# Side-chain replacements in a minibinder against a thioredoxin

An exposed tryptophan and a proline offer a binder nonpolar surface to cover, but at this site they lie near a glutamate, an arginine and a stretch of loop backbone. The chemical problem is to shield the first kind of surface from water without leaving the polar groups short of partners. The target is a thioredoxin from an unclassified Agarivorans, possibly one domain of the full protein, and the binder is a helical chain of 74 residues.

Target sequence: MSESLIVICPSCNAGNRLPQSRIGEQAKCGKCSEALFKGEPIDTDEAGFARHIGGELLVIVDFWAPWCGPCKSMAPAYEQVGKQFAHQAQFLKVNTEEQQALAQRYQIRSIPTLMCFKSGKLLGQQAGALPAQAMQQWIEQFV

Starting binder sequence: MSRRERERLRRVVREIEREMAEYIRENPGADDQEIIYRYAFQLKMRMPRLPMDEIYRIVQRLLRRVRRELRRRR

Computed backbone of the complex, before any changes:
Amino acid sequence: MSESLIVICPSCNAGNRLPQSRIGEQAKCGKCSEALFKGEPIDTDEAGFARHIGGELLVIVDFWAPWCGPCKSMAPAYEQVGKQFAHQAQFLKVNTEEQQALAQRYQIRSIPTLMCFKSGKLLGQQAGALPAQAMQQWIEQFV
Amino acid sequence: MSRRERERLRRVVREIEREMAEYIRENPGADDQEIIYRYAFQLKMRMPRLPMDEIYRIVQRLLRRVRRELRRRR
Repeated sequence: MSESLIVICPSCNAGNRLPQSRIGEQAKCGKCSEALFKGEPIDTDEAGFARHIGGELLVIVDFWAPWCGPCKSMAPAYEQVGKQFAHQAQFLKVNTEEQQALAQRYQIRSIPTLMCFKSGKLLGQQAGALPAQAMQQWIEQFV
Repeated sequence: MSRRERERLRRVVREIEREMAEYIRENPGADDQEIIYRYAFQLKMRMPRLPMDEIYRIVQRLLRRVRRELRRRR
């Protein structure tokens, strides 16, 4: 029997149970018909954050702000790495200007900060901007 | 703008200055841009209505003051 897992739709936040064998294919959300594995970072609020980190894929989160130069310099690497791991992890972006309660809850002291979640649990964090290769290496320890 | 708001800002800026001085003592290799973004974020979180151009001016002034004080003590 193949195992299944819950994947949260990046477009509508619906839970989708997929057999393991369909991870890596072009699966669509059963509720809204959008692709489940887009490989694009998702701008999210507190509700979307809570929904996504509760799914069964790995979730990477970038805490950032529009005024933060290093945050903006890291964005292309985050997008590149997101495409590399599109079927292994979901990638979220939390704008700390809009989501101050989340930044406080997770005790964010500087930006950018990356965090990694799975099934609601924080697995690790990394303060400071990373180039794509270092970011890839950091994420690989959790896959 | 109000007297109460100005008093709160003064308290927060003193807190940030103390925290910055301690961070620099603990991290002598940290560069100025790193320190500026770190404490701009910290000040913004405590004073979210303060415009970012004013936040940068405050943090840059504090950094110059803290570095001057640490050089005088060494």

Every structure described here, and every gain, loss or lack of change in binding, is estimated by computation rather than measured.

In the starting model, helix 2 of the binder supplies most of the interface. Its Tyr37 rests on target Pro70 and its Ala40 on target Trp67, while its Phe41 sits among the target's Trp67, Thr96 and the loop running through Ile108, Arg109, Ser110 and Ile111. Binder Gln42 hydrogen-bonds to the backbone of that arginine, Lys44 forms a salt bridge with target Glu97, and Met45 lies against target Gln100 and Gln104. From helix 3, Met52 touches the side chain of target Trp67 and Tyr56 hydrogen-bonds to its backbone.

Each variant is built on, and compared with, the current lead, which is initially the starting design.

## The surface around target Trp67

Versus the current lead, the Y37T, A40G and M52E variant is probably a much weaker binder. It yields no reliable model of the complex, so only the original contacts can guide an explanation. Threonine has less reach toward target Pro70 than tyrosine, glycine removes a methyl group from target Trp67 and tends to destabilize helices, and glutamate brings a charge to the same indole ring. Any of these could contribute.

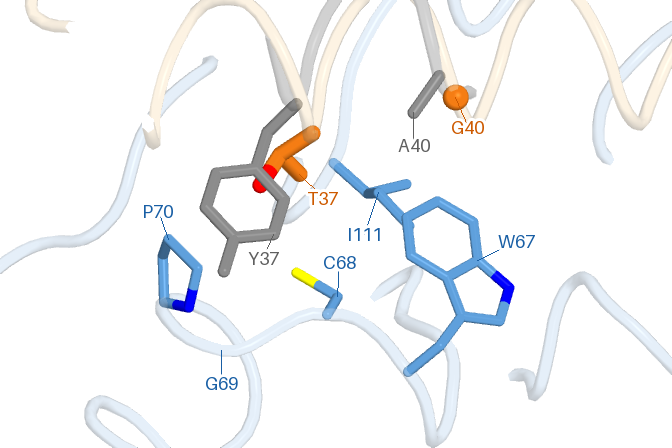
Y37T and A40G near target Trp67, Pro70 and Ile111, with old side chains in gray, new ones in orange and target residues in blue. Here and below, any dashes link polar atoms that lie close in one sampled model; the text counts only contacts that most of the models share.

For binding to the target, R38E with F41I is predicted to be strongly unfavorable. Binder Arg38 only grazes target Arg109 and Ser110, whereas Phe41 spans the space between target Trp67 and the Ile108 to Ile111 loop. The variant cannot be placed with confidence. A short, branched isoleucine may be a poor substitute for the flat ring, although the simultaneous charge reversal could also matter.

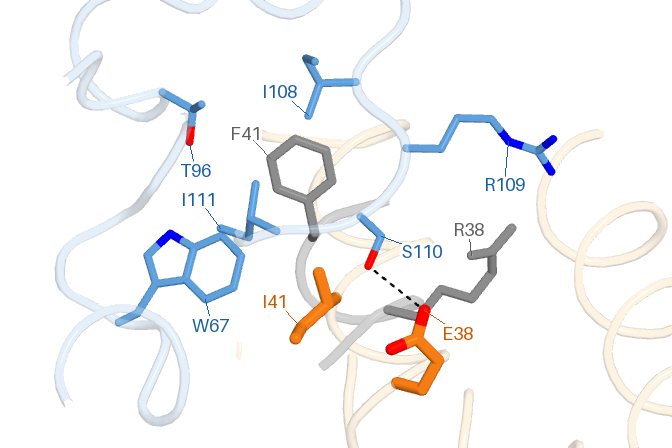
F41I and R38E, shown with target Trp67, Thr96 and the loop from Ile108 to Ile111.

In the F41S, K44Y and M52Y variant, predicted recognition of the target is far poorer than in the current lead. Again, no dependable binding arrangement emerges. Serine would leave the space occupied by binder Phe41 largely empty, Tyr44 cannot form the salt bridge to target Glu97, and Tyr52 puts a rigid ring where a flexible chain meets target Trp67. These possible costs cannot be separated.

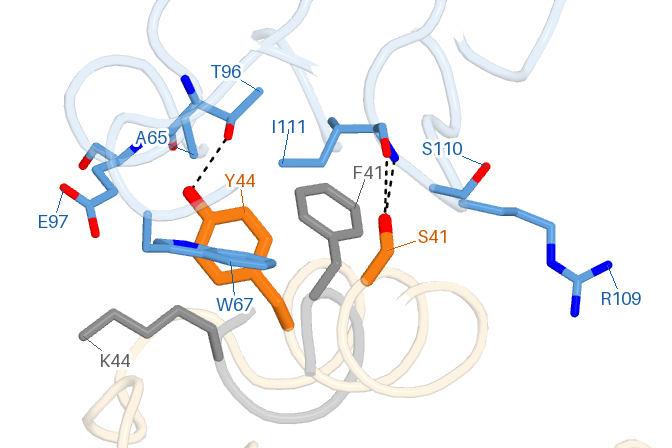
F41S and K44Y, with target Trp67, Glu97 and residues Arg109 to Ile111 among those drawn.

## Between target Trp67 and Gln104

The binder bearing M45L and M52V is expected to hold the target less well than the current lead. Met45 lies against target Gln100 and Gln104, but the shorter leucine only brushes target Gln104 and Ile108. Val52 keeps its contact with target Trp67, and binder Tyr56 now also leans on that residue. Lost reach at position 45 is a plausible explanation, though it is not tested alone.

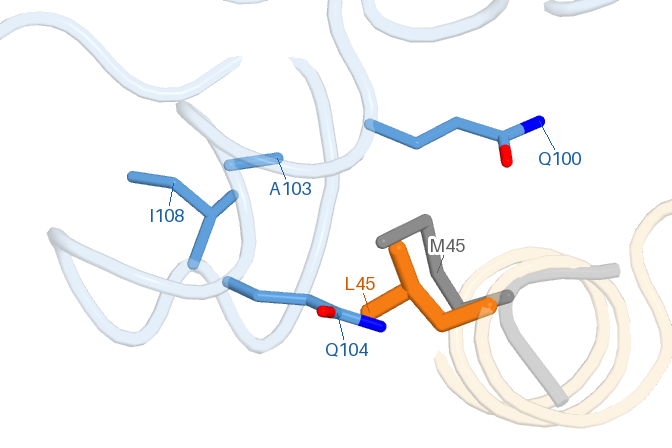
M45L beside target Gln100, Ala103, Gln104 and Ile108.

F41L and Y56I, when compared with the current lead, produce looser predicted binding. Leu41 keeps most of phenylalanine's partners but misses target Thr96, and Ile56, lacking a hydroxyl, has no persistent contact with the target. Elsewhere, binder Met45 parts from target Gln100, while binder Gln42 gains a hydrogen bond to target Arg109. Leucine thus appears to fill the central space, but less completely.

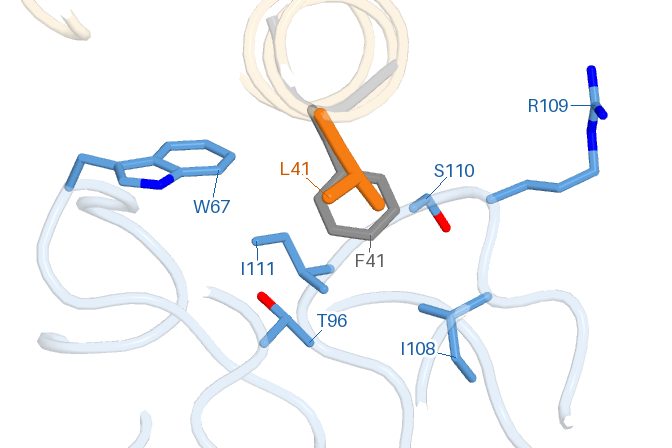
F41L among target Trp67, Thr96 and residues Ile108 to Ile111.

With F41R and Y56I, predicted binding goes down sharply. No credible complex is obtained. Because the preceding variant also carries Y56I and retains a defined interface, the additional loss points to arginine in place of leucine. The likely difficulty is burying a charged guanidinium group among largely nonpolar neighbors, close to the target's own Arg109.

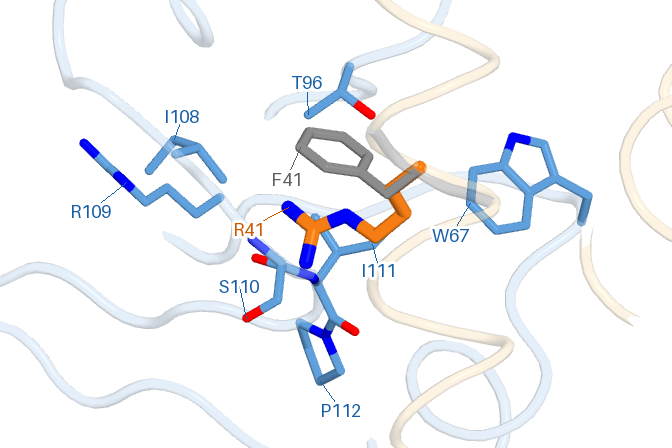
F41R, laid onto the earlier design's pose, with target Trp67, Thr96 and residues Ile108 to Pro112.

## The flanks at target Glu97 and Arg109

Versus the current lead, the I35V and K44R variant is probably the stronger binder. Position 35 has no lasting target contact with either side chain. At position 44, arginine preserves the salt bridge to target Glu97 but gives up lysine's additional packing against it. A guanidinium group can pair with both oxygens of a carboxylate, which may help, although an indirect effect of valine cannot be excluded. This variant becomes the current lead.

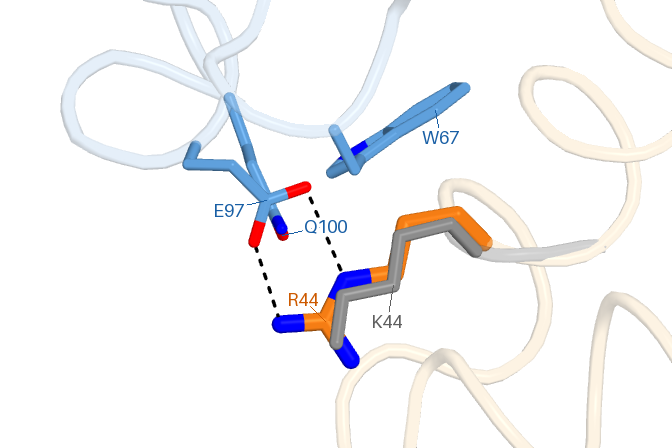
K44R with target Trp67, Glu97 and Gln100.

The combination of R38K, A40R and M45Y is computed to be highly unfavorable. Its position on the target is uncertain. In the current lead, binder Arg38 touches target Ser110 near the like-charged Arg109, and lysine would keep that charge. The other replacements are more drastic: arginine takes the place of a small alanine against target Trp67, and a bulky ring replaces methionine against target Gln100 and Gln104. Crowding is a reasonable guess.

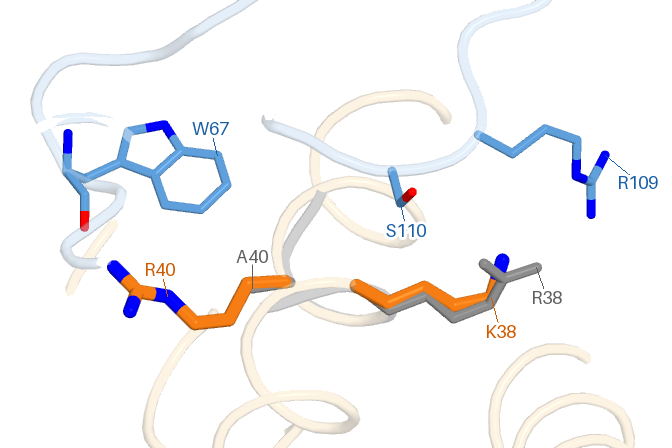
R38K and A40R, laid onto the earlier design's pose, near target Trp67, Arg109 and Ser110.

In the R38T and Q42R variant, modelled recognition of the target is about equal to that of the current lead. Thr38 maintains the contact with target Ser110 while removing a positive charge near target Arg109. Arg42 packs against Arg109 and bonds to its backbone, as glutamine does, but introduces a like charge of its own. The two electrostatic changes may offset each other. The current lead is retained.

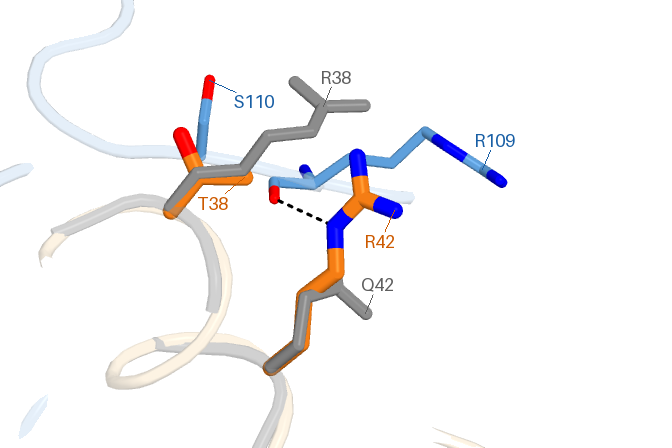
Q42R and R38T next to target Arg109 and Ser110.

The binder bearing Q42R and M47R is predicted to stick to the target worse than the current lead. Arg42 behaves as in the preceding variant, but binder Arg38 now remains as well. Position 47, in a binder loop, stays clear of the target before and after. Accumulated positive charge near target Arg109, or the loss of methionine's contribution to the binder's fold, could be responsible. The contacts do not settle the matter.

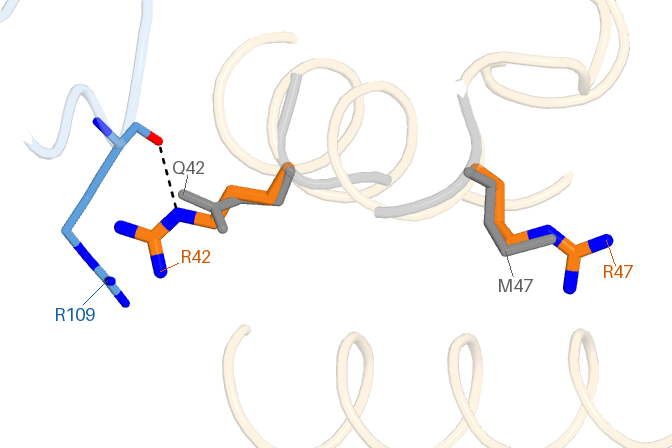
Q42R and M47R, with target Arg109.

R44I and M45Q, when compared with the current lead, produce much looser predicted binding. The modelling finds no trustworthy placement. Isoleucine cannot supply the salt bridge to target Glu97, and glutamine offers a polar amide where methionine packs against target Gln100 and Gln104. Both neighboring contacts along helix 2 may therefore be weakened together.

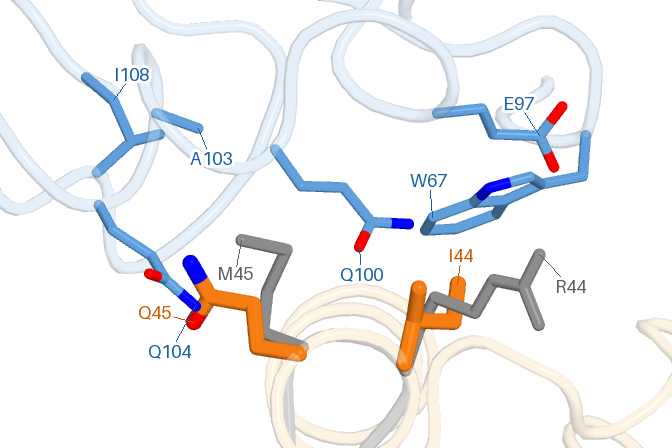
M45Q and R44I near target Glu97, Gln100, Gln104 and Ile108.

## Helix 3 and the rim of the interface

With Q42R and Y56F, predicted binding goes up. Phe56 trades tyrosine's hydrogen bond to the backbone of target Trp67 for packing against that residue. Arg42 still lies along target Arg109, with like charges close together, although the backbone hydrogen bond is absent from this model. Since neither earlier variant containing Q42R improves, the new aromatic contact is the more plausible source, but no variant isolates it. Both replacements pass into the current lead.

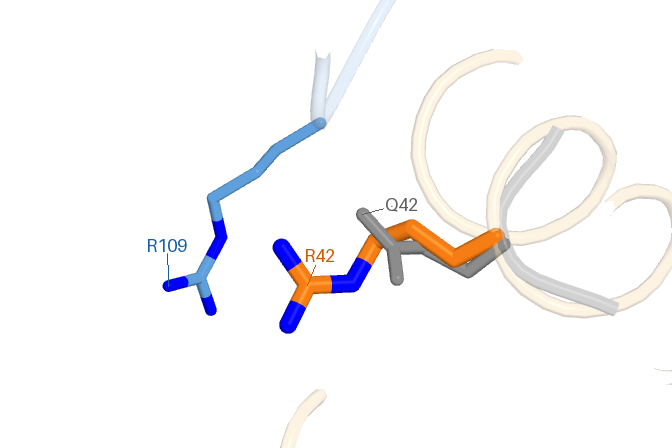
Q42R alongside target Arg109.

Versus the current lead, the R38T, Q60M and R65E variant is probably the tighter binder. Arg38 only skims target Arg109 and Ser110 here, whereas Thr38 settles against Ser110. Positions 60 and 65, on helix 3, make no sustained target contact in either form. A closer fit at position 38 and a lower positive charge on the binder may both help, and effects within the binder remain possible. All three replacements are carried forward.

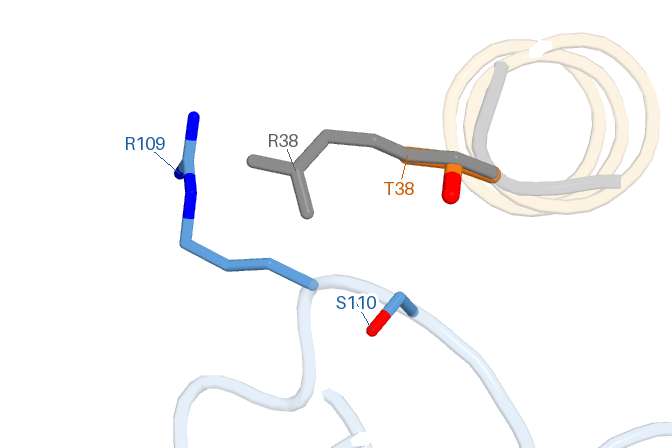
R38T beside target Arg109 and Ser110.

Q33E with R71G has essentially no predicted effect on binding. Glu33 rests on target Pro70 just as the similarly shaped glutamine does, and position 71 lies away from the interface. Binder Arg46 is no longer close to target Arg109, with no evident net benefit. The current lead is unchanged.

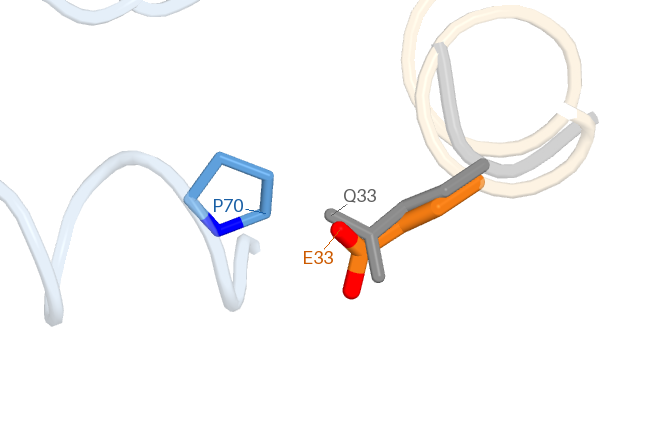
Q33E next to target Pro70.

In the D31T and R73N variant, computed recognition of the target roughly matches that of the current lead. Both positions are in binder loops and lack regular target contacts before and after. Binder Thr38 loses its contact with target Ser110, which suggests that this contact alone is worth little. Neither replacement is kept.

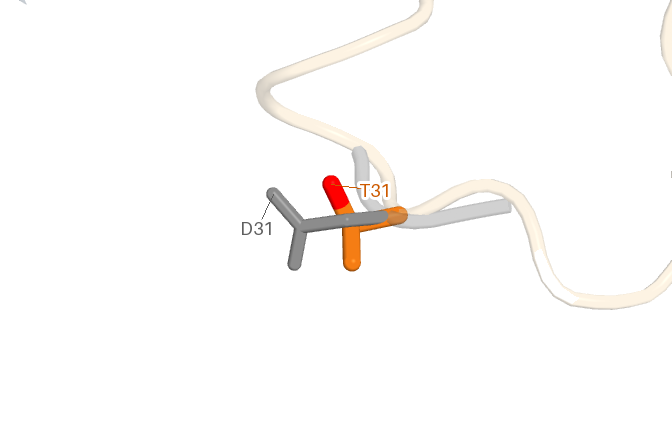
D31T, with no target residue close enough to be drawn.

The binder bearing F41W and R42Y is expected to hold the target far less well than the current lead. Trp41 keeps phenylalanine's partners, reaches target Ala103 and hydrogen-bonds to the backbone of target Ile108 and Arg109. Tyr42, however, loses both the packing and the backbone hydrogen bond that Arg42 makes with target Arg109 in this comparison. Binder Thr38 also leaves target Ser110, and binder Arg46 is no longer near target Arg109. The larger indole may displace helix 2, or tyrosine may simply suit position 42 poorly. Neither replacement is adopted.

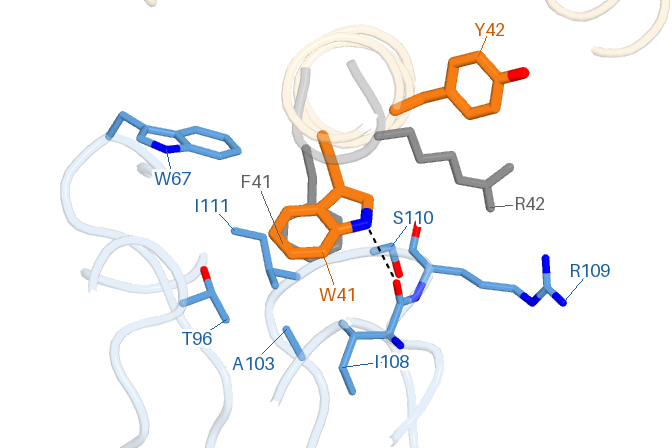
F41W and R42Y with target Trp67, Thr96, Ala103 and residues Ile108 to Ile111.

## The complete interface

The best design overall carries I35V, R38T, Q42R, K44R, Y56F, Q60M and R65E. It is predicted to bind far better than the starting design, and its interface is modelled with confidence.

Final binder sequence: MSRRERERLRRVVREIEREMAEYIRENPGADDQEVIYTYAFRLRMRMPRLPMDEIFRIVMRLLREVRRELRRRR

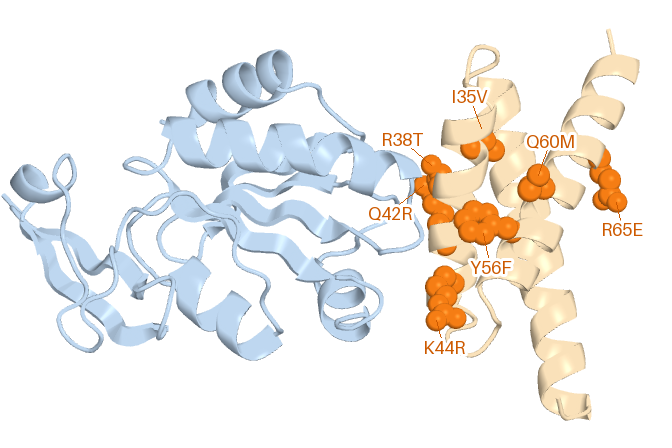
The whole final complex, with the target in pale blue, the binder in pale orange and side chains that differ from the start as orange spheres.

## What the predictions favor at this site

The predictions favor phenylalanine at binder position 41, between target Trp67 and the Ile108 to Ile111 loop. Every variant that changes it fares worse, whether the new side chain is smaller, charged or larger, though each carries other replacements too. Around it, the preferred design covers target Trp67 and Pro70 with Tyr37, a small Ala40, a nonpolar Met52 and an aromatic Phe56.

On one flank, the models favor a positive side chain at binder position 44 for target Glu97, with arginine in the best design, and a long, flexible methionine at 45 for target Gln100 and Gln104. On the other, they favor glutamine or arginine at 42, able to reach the backbone of target Arg109, and accommodate a compact threonine at 38. Binder positions 31, 33, 71 and 73 appear tolerant of the replacements tried.

The predictions argue against burying charge at position 41, thinning or crowding the cover over target Trp67, and abandoning the salt bridge to target Glu97. They also caution against judging a variant by one side chain's added contacts, since these can accompany a large predicted loss for the interface as a whole.